# Fitting a nanobody to a bacterial helix-turn-helix protein

Our starting design is a nanobody that rests its CDR2 and CDR3 loops against a bacterial HTH cro/C1-type domain-containing protein. Every structure and effect on binding here is a prediction model's presumably sensible guess, and none has been measured.

Target sequence: MHLKKIIQLVKDRRESLQVTQEALAELSGVGLRTLKQFESGKGNPTLSTVQHIADALGMEVTLTIKDLRTDQ

Starting nanobody: QVQLQESGGGLVMTGGSLRLSCAVSGRTLSTLAVAWFRQAPGKEREFVSGMLGSGPYGYSADSVKDRFTISRDKTKNTVYLQMNSLKPEDTAVYYCAAIDLLSGKGPFSAENYDYWGQGTQVTVSS

Residues are numbered sequentially along each chain, without an antibody numbering scheme, and mutations are always in the binder.

In CDR2, L52 lies against target A56, while S54 and G55 form hydrogen bonds with the target backbone around D55. Binder Y57 and Y59 cover the helix end around target L27, and framework K65 makes a salt bridge with target E26. In CDR3, P107 and F108 rest on target L17, V19 and A23, and L101 makes a backbone hydrogen bond to target R13. This design is our baseline until a mutant improves on it and takes its place.

## The CDR2 and CDR3 loops

What happens with S54E, Y57W, G104V and F108L together? S54 hydrogen-bonds to the backbone of target D55 and G58, and Y57 covers target L27, S28 and G29. G104 grazes target S16, and F108 rests on target V19 and A23.

Result: The mutant is less likely to bind, by the model, and has no reliable placement. Glutamate may be repelled by target D55, but any of the mutations could be responsible.

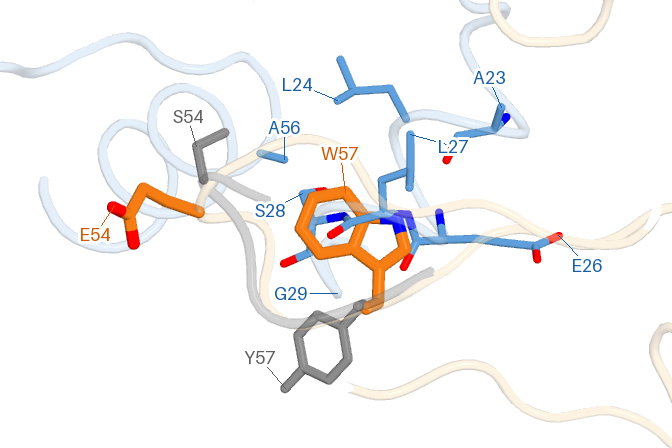
Y57W and S54E overlaid on the baseline pose near target L27, S28, G29 and A56, with old side chains gray, new ones orange and target residues blue. Dashes in these pictures mark polar contacts in a single prediction; the text counts only contacts that most of the models share.

What about S103T alone, which adds a methyl group to a CDR3 serine with no consistent target contact?

Result: Predicted binding is essentially unchanged, and the baseline stays. Threonine finds no lasting partner either, which probably explains the indifference.

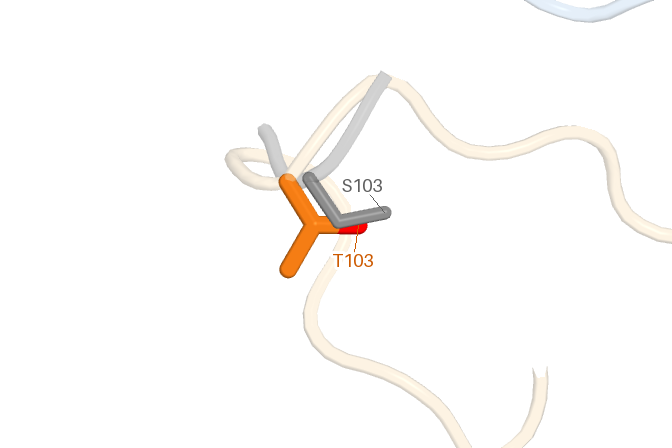
S103T, with no target residue near enough to draw.

How does Y57N fare, replacing the ring over target L27, S28 and G29 with a small amide?

Result: This mutant is about as likely to bind as the baseline, by the model, so it is not kept. N57 still touches target L27 and hydrogen-bonds to the backbone of target E26. The new bond plausibly offsets the lost packing.

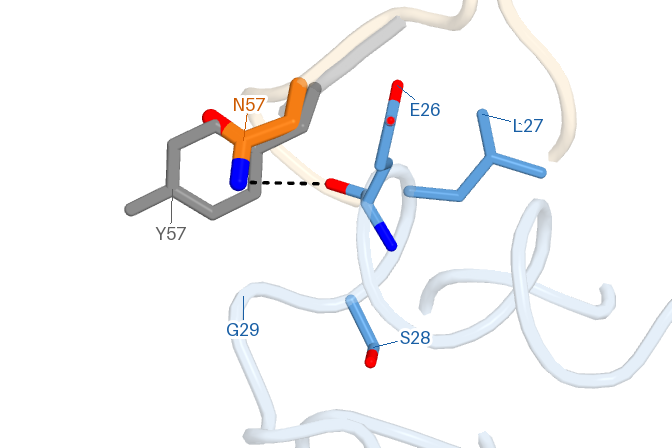
Y57N beside target E26, L27, S28 and G29.

What if Y59F and P107F put a phenylalanine in each loop? Y59 lies across target A23, E26 and L27, and P107 against target L17 and V19.

Result: The pair is predicted to diminish binding, and the model cannot settle on a pose. The missing tyrosine hydroxyl could matter, or the new ring in CDR3 could be too bulky.

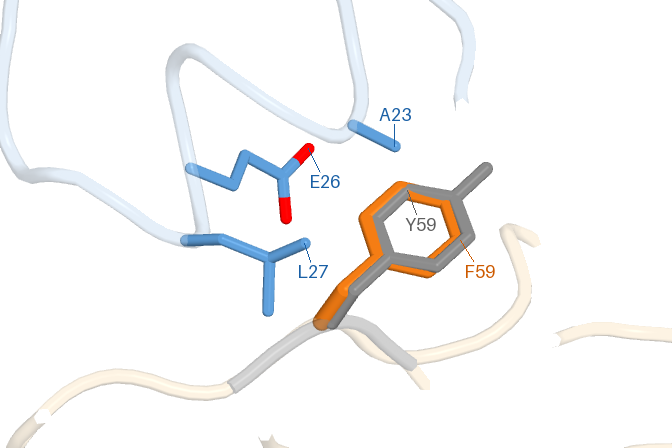
Y59F beside target A23, E26 and L27.

What do Y57V, G104F, G106D and P107Q do? Y57 covers target L27 through G29, and P107 sits on target L17 and V19. G104 only brushes target S16, as G106 does target L17 and Q18.

Result: By the model, binding becomes less likely, with no dependable complex to inspect. Polar glutamine may suit the hydrophobic L17 and V19 patch poorly, though its effect is not isolated.

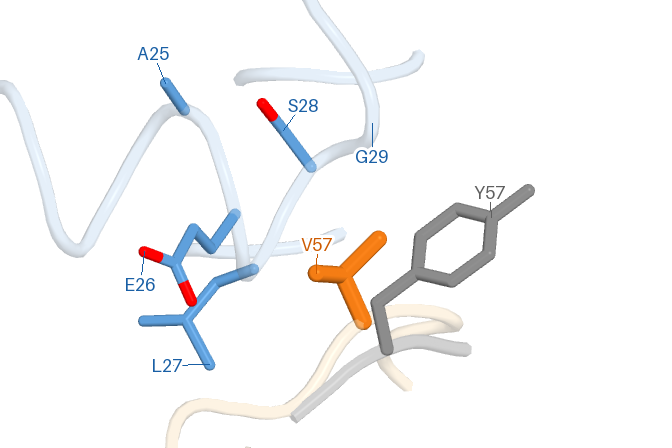
Y57V overlaid on the baseline pose near target E26, L27, S28 and G29.

How about S54R, G55P, Y59F and G106S? S54 and G55 both bond to the backbone of target D55, Y59 rests on target A23, E26 and L27, and G106 skims target L17 and Q18.

Result: These mutations are predicted to diminish binding, and the placement becomes uncertain. Proline is one suspect, since it lacks a backbone NH and cannot adopt many of the turns open to glycine.

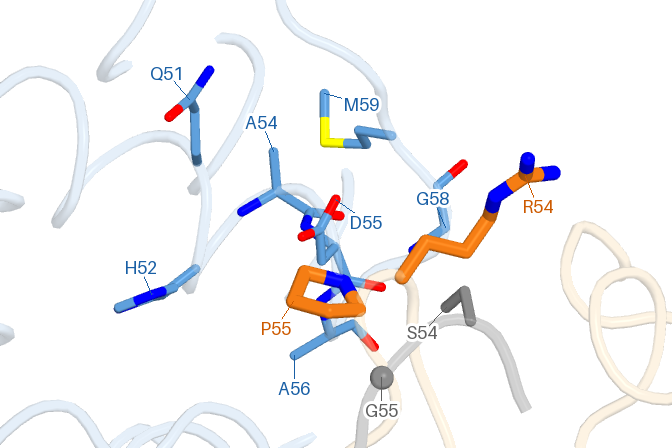
S54R and G55P overlaid on the baseline pose near target D55, A56 and G58.

## Around target L27 and A56

What follows from G58S and N112R? Binder G58 makes only glancing contact with target E26 and L27, as N112 does with target Q18.

Result: The model rates this mutant less likely to bind and gives it no trustworthy pose. Such faint original contacts do not explain the loss.

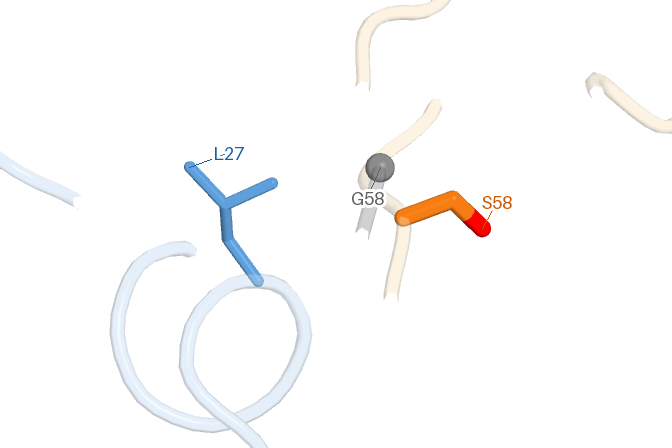
G58S beside target L27.

And Y59N alone, which puts an amide where the ring meets target A23, E26 and L27?

Result: Y59N is predicted to diminish binding, leaving no clear docking position. Because it comes alone, we can assign the loss to it. Asparagine is probably too short and polar to cover this helix face, although the same swap is tolerated at binder position 57.

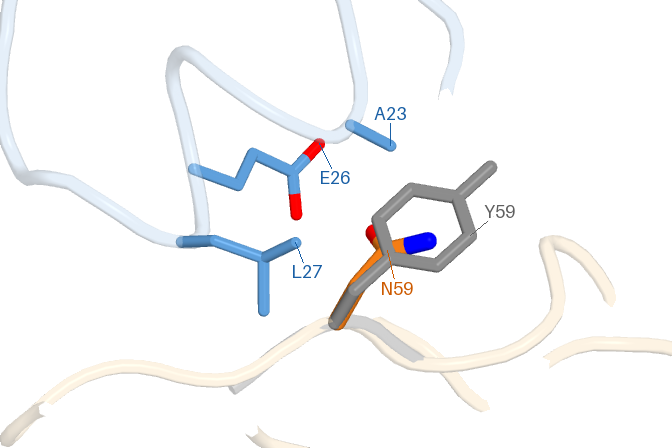
Y59N overlaid on the baseline pose near target A23, E26 and L27.

What if L52I accompanies Y57N? L52 touches target A56, while Y57 lies over target L27, S28 and G29.

Result: The mutant is more likely to bind, by the model, and becomes the baseline. I52 reaches target L57 as well as A56. N57 rests on target L27, shares a backbone-to-backbone hydrogen bond with it, and bonds to the backbone of target E26. Binder P56 also settles against target S28. Since Y57N alone is neutral, the gain appears to need isoleucine, whose branching may seat the loop better, perhaps with the asparagine's help.

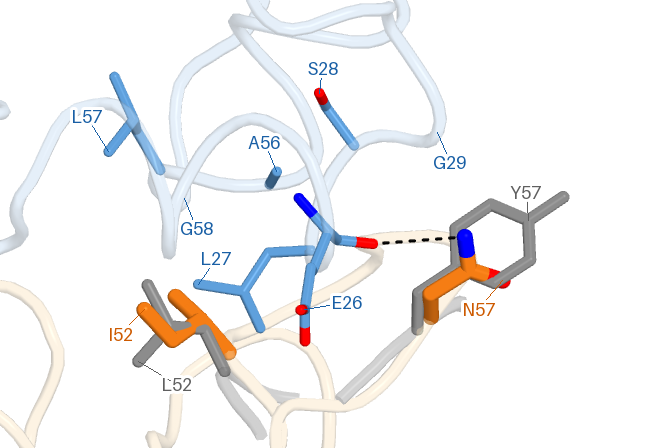
Y57N and L52I with target E26, L27, S28, A56 and L57.

From this baseline, what do I52L and F108L do? I52 contacts target A56 and L57, and F108 contacts target V19 and A23.

Result: They are predicted to diminish binding sharply, and no reliable pose remains. This sequence is simply the earlier Y57N mutant plus F108L. That mutant does hold a pose, so the comparison suggests leucine cannot stand in for the broad ring of F108.

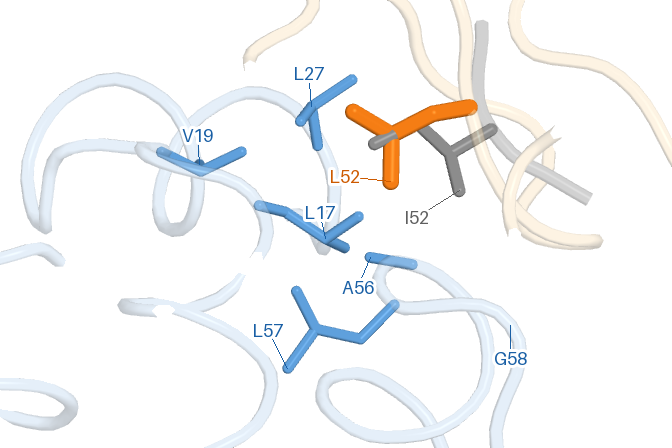
I52L among target L27, A56 and L57.

How do I52R and N57Y compare with the baseline? I52 sits on target A56 and L57, and N57 bonds to the backbone of target E26 and L27.

Result: This mutant is far less likely to bind, by the model, which cannot place it with confidence. With tyrosine restored, it differs from the starting design only by arginine at 52. A long, charged side chain probably fits this hydrophobic spot badly.

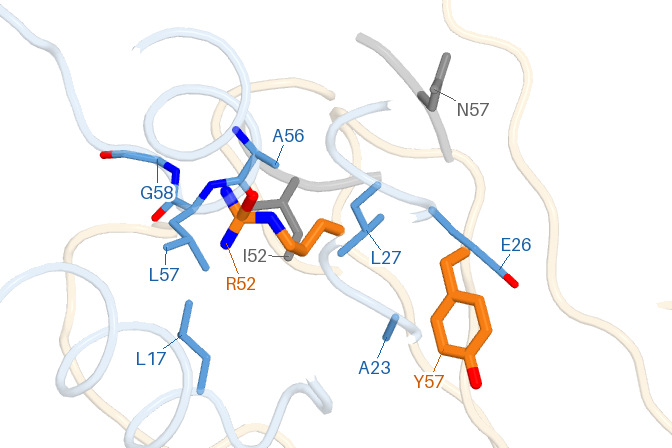
I52R and N57Y with target E26, L27, A56 and L57.

What would you expect from G50I, Y59L, L101Y and G106N? G50 lightly touches target L27, and G106 target L17. Y59 covers target A23, E26 and L27, and L101 has a backbone hydrogen bond to target R13.

Result: Binding is predicted to diminish, and the geometry is unresolved. Crowding where the glycines were and loss of the ring at 59 are both possible causes.

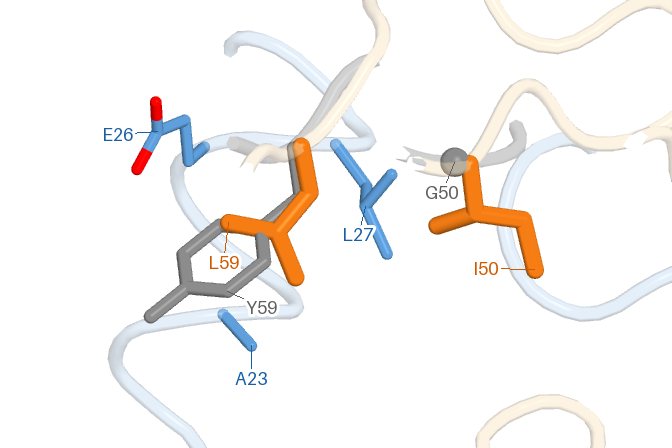
Y59L and G50I beside target A23, E26 and L27.

What happens when P56R and Y59R bring positive charge to CDR2? P56 leans on target S28, and Y59 on target A23, E26 and L27.

Result: The model finds the mutant less likely to bind. R56 lies against target H52 and hydrogen-bonds to it. R59 touches target A23 and forms a salt bridge with E26, but leaves L27, while binder S54 regains its bond to the target D55 backbone. However, target E26 loses its links to binder K65 and N57, and binder P107 comes off target L17. The new salt bridge seems merely to replace an existing one, at a cost in packing.

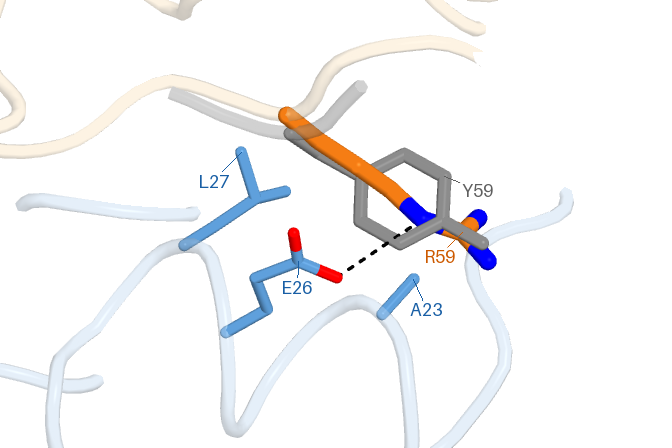
Y59R beside target A23, E26 and L27.

Where do I52N, G55K, P56W and N57F take us? I52 rests on target A56 and L57, and P56 on target S28. G55 bonds to the backbone of target D55, and N57 to that of target E26 and L27.

Result: Together they are predicted to diminish binding greatly, with no credible pose. A polar residue at 52 and bulky neighbors along the turn may undo the loop's close fit.

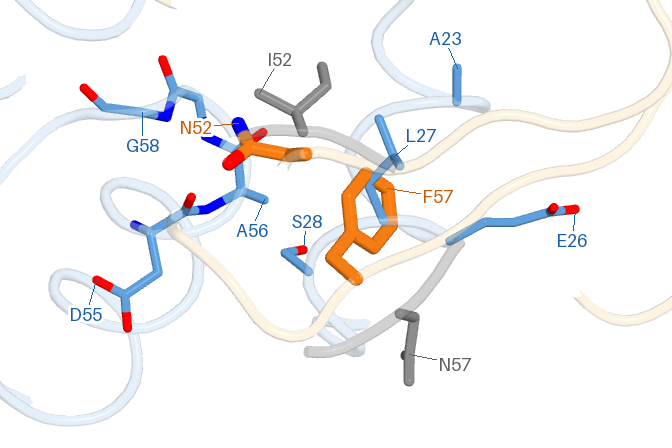
N57F and I52N overlaid on the baseline pose near target E26, L27, A56 and L57.

What of G50L, S54H, G58L and F108V? Binder G50 and G58 both graze target L27, S54 now only brushes target D55, and F108 lies on target V19 and A23.

Result: Binding is much less likely, by the model, and no new contacts can be trusted. The leucines may lack room and valine may be too small to replace the ring, but we cannot separate these effects.

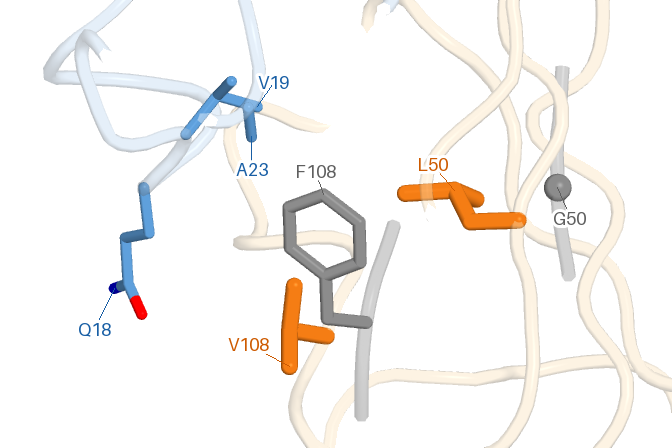
F108V and G50L with target Q18, V19 and A23.

How does CDR2 respond to I52F, G55R, N57T and Y59W? I52 meets target A56 and L57, and G55 bonds to the target D55 backbone. N57 and Y59 both engage target E26 and L27.

Result: This set is predicted to diminish binding substantially, and its position on the target is uncertain. Phenylalanine and tryptophan retain hydrophobic surface, so size or shape may be the trouble, though the other mutations could equally contribute.

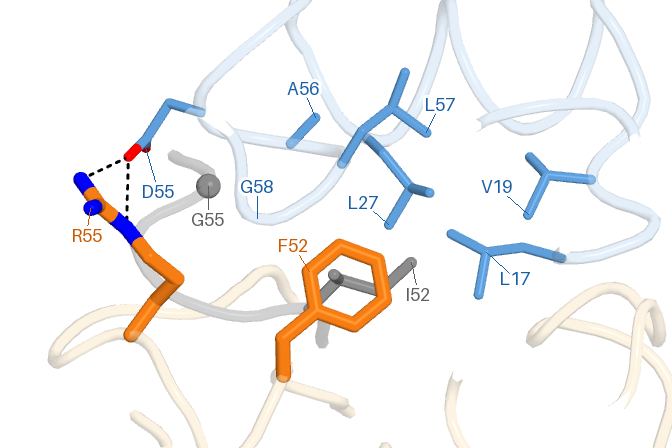
I52F and G55R near target D55, A56, L57 and G58.

## CDR3 and the helix bearing target R13

What does G104N do alone, at a glycine that just skims target S16 and L17?

Result: G104N is predicted to boost binding, and it joins the baseline. N104 forms a hydrogen bond with target R13. Asparagine's amide is a good acceptor for arginine, so this added bond is a likely source of the gain.

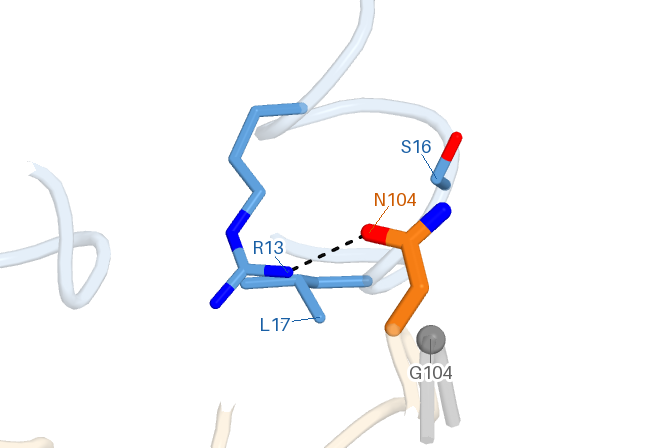
G104N beside target R13, S16 and L17.

What if we combine N57R, L101F, K105Y and F108L? N57 bonds to the backbone of target E26 and L27, and L101 makes its backbone bond to target R13. K105 grazes target L17, and F108 rests on target V19.

Result: By the model, this mutant is far less likely to bind, and it has no dependable pose. F108L is already suspect, and arginine may be too long for the place N57 occupies.

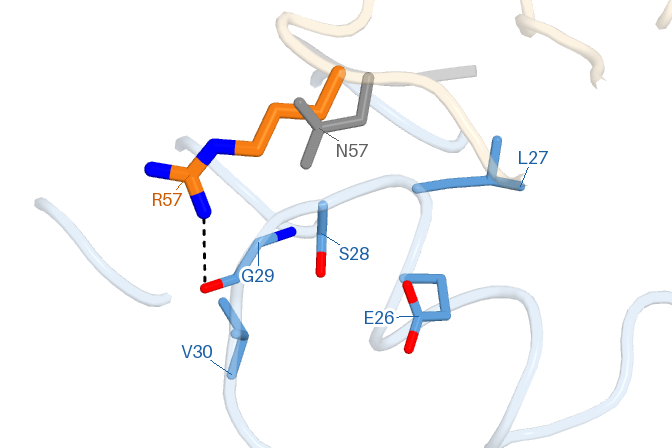
N57R beside target E26, L27, S28 and G29.

What comes of V34M, L101I, S103T and P107I? Neither V34, in CDR1, nor S103 has a regular target partner. L101 makes the backbone bond to target R13, and P107 lies on target L17 and V19.

Result: The combination is predicted to boost binding and becomes the baseline. I101 keeps the bond to target R13 and also touches target G58, while T103 gains its own backbone hydrogen bond to R13. I107 retains the packing and adds a backbone-to-backbone bond with target L17, plausibly because isoleucine has the NH that proline lacks. M34 makes no consistent contact.

Elsewhere, binder P56 gains contact with target D55 and A56, but hydrogen bonds disappear between G55 and target D55, N57 and target E26, and N104 and target R13. The exchange appears favorable overall, though no single mutation can take the credit.

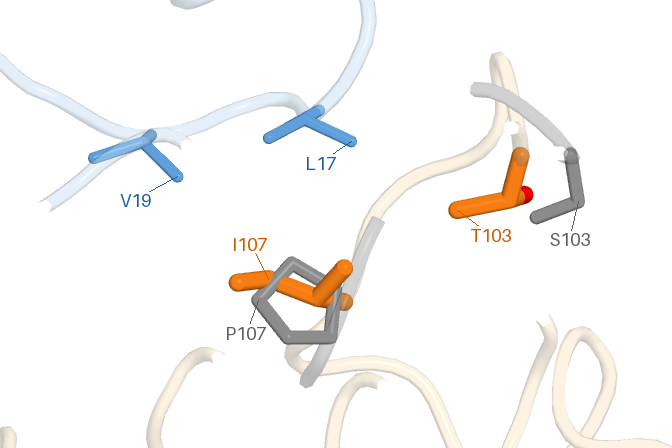
P107I and S103T with target L17 and V19.

## The whole interface

This baseline is the best design overall, carrying V34M, L52I, Y57N, L101I, S103T, G104N and P107I. By the model, it is far more likely to bind than the starting design, although confidence in its interface is only moderate.

Final nanobody: QVQLQESGGGLVMTGGSLRLSCAVSGRTLSTLAMAWFRQAPGKEREFVSGMIGSGPNGYSADSVKDRFTISRDKTKNTVYLQMNSLKPEDTAVYYCAAIDILTNKGIFSAENYDYWGQGTQVTVSS

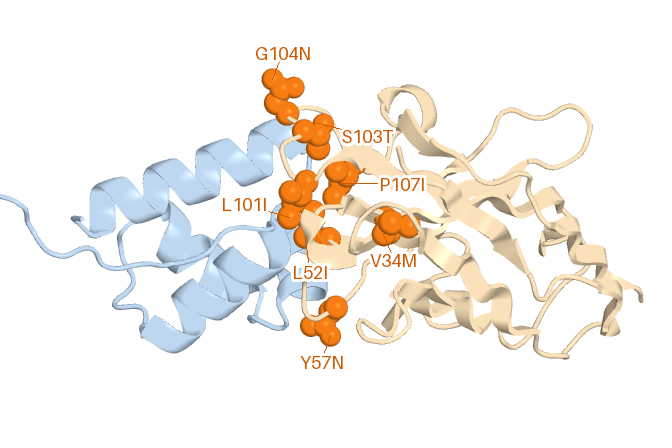
The final complex, with the target pale blue, the binder pale orange and side chains that differ from the start as orange spheres.

So what does this target want? In CDR2, the predictions favor isoleucine at 52 against target A56 and L57, with P56 lying on target S28, D55 and A56. They pair this with a compact asparagine at 57, close to the backbone of target L27. Tyrosine stays at 59 across target A23, E26 and L27, while framework K65 supplies the positive charge for E26.

In CDR3, they favor phenylalanine at 108 over target V19 and A23. As a group, they also favor I101 and T103, with backbone bonds to target R13, and a hydrophobic I107 that can bond to the backbone of target L17. Asparagine at 104 helps when introduced alone, although its bond does not persist in the final design.

The predictions argue against arginine at binder position 52, a small polar residue at 59 and a smaller side chain at 108. More tentatively, since these mutations always come with others, they discourage replacing binder glycines 50, 55, 58 and 106, or adding a charge that competes with K65 for target E26.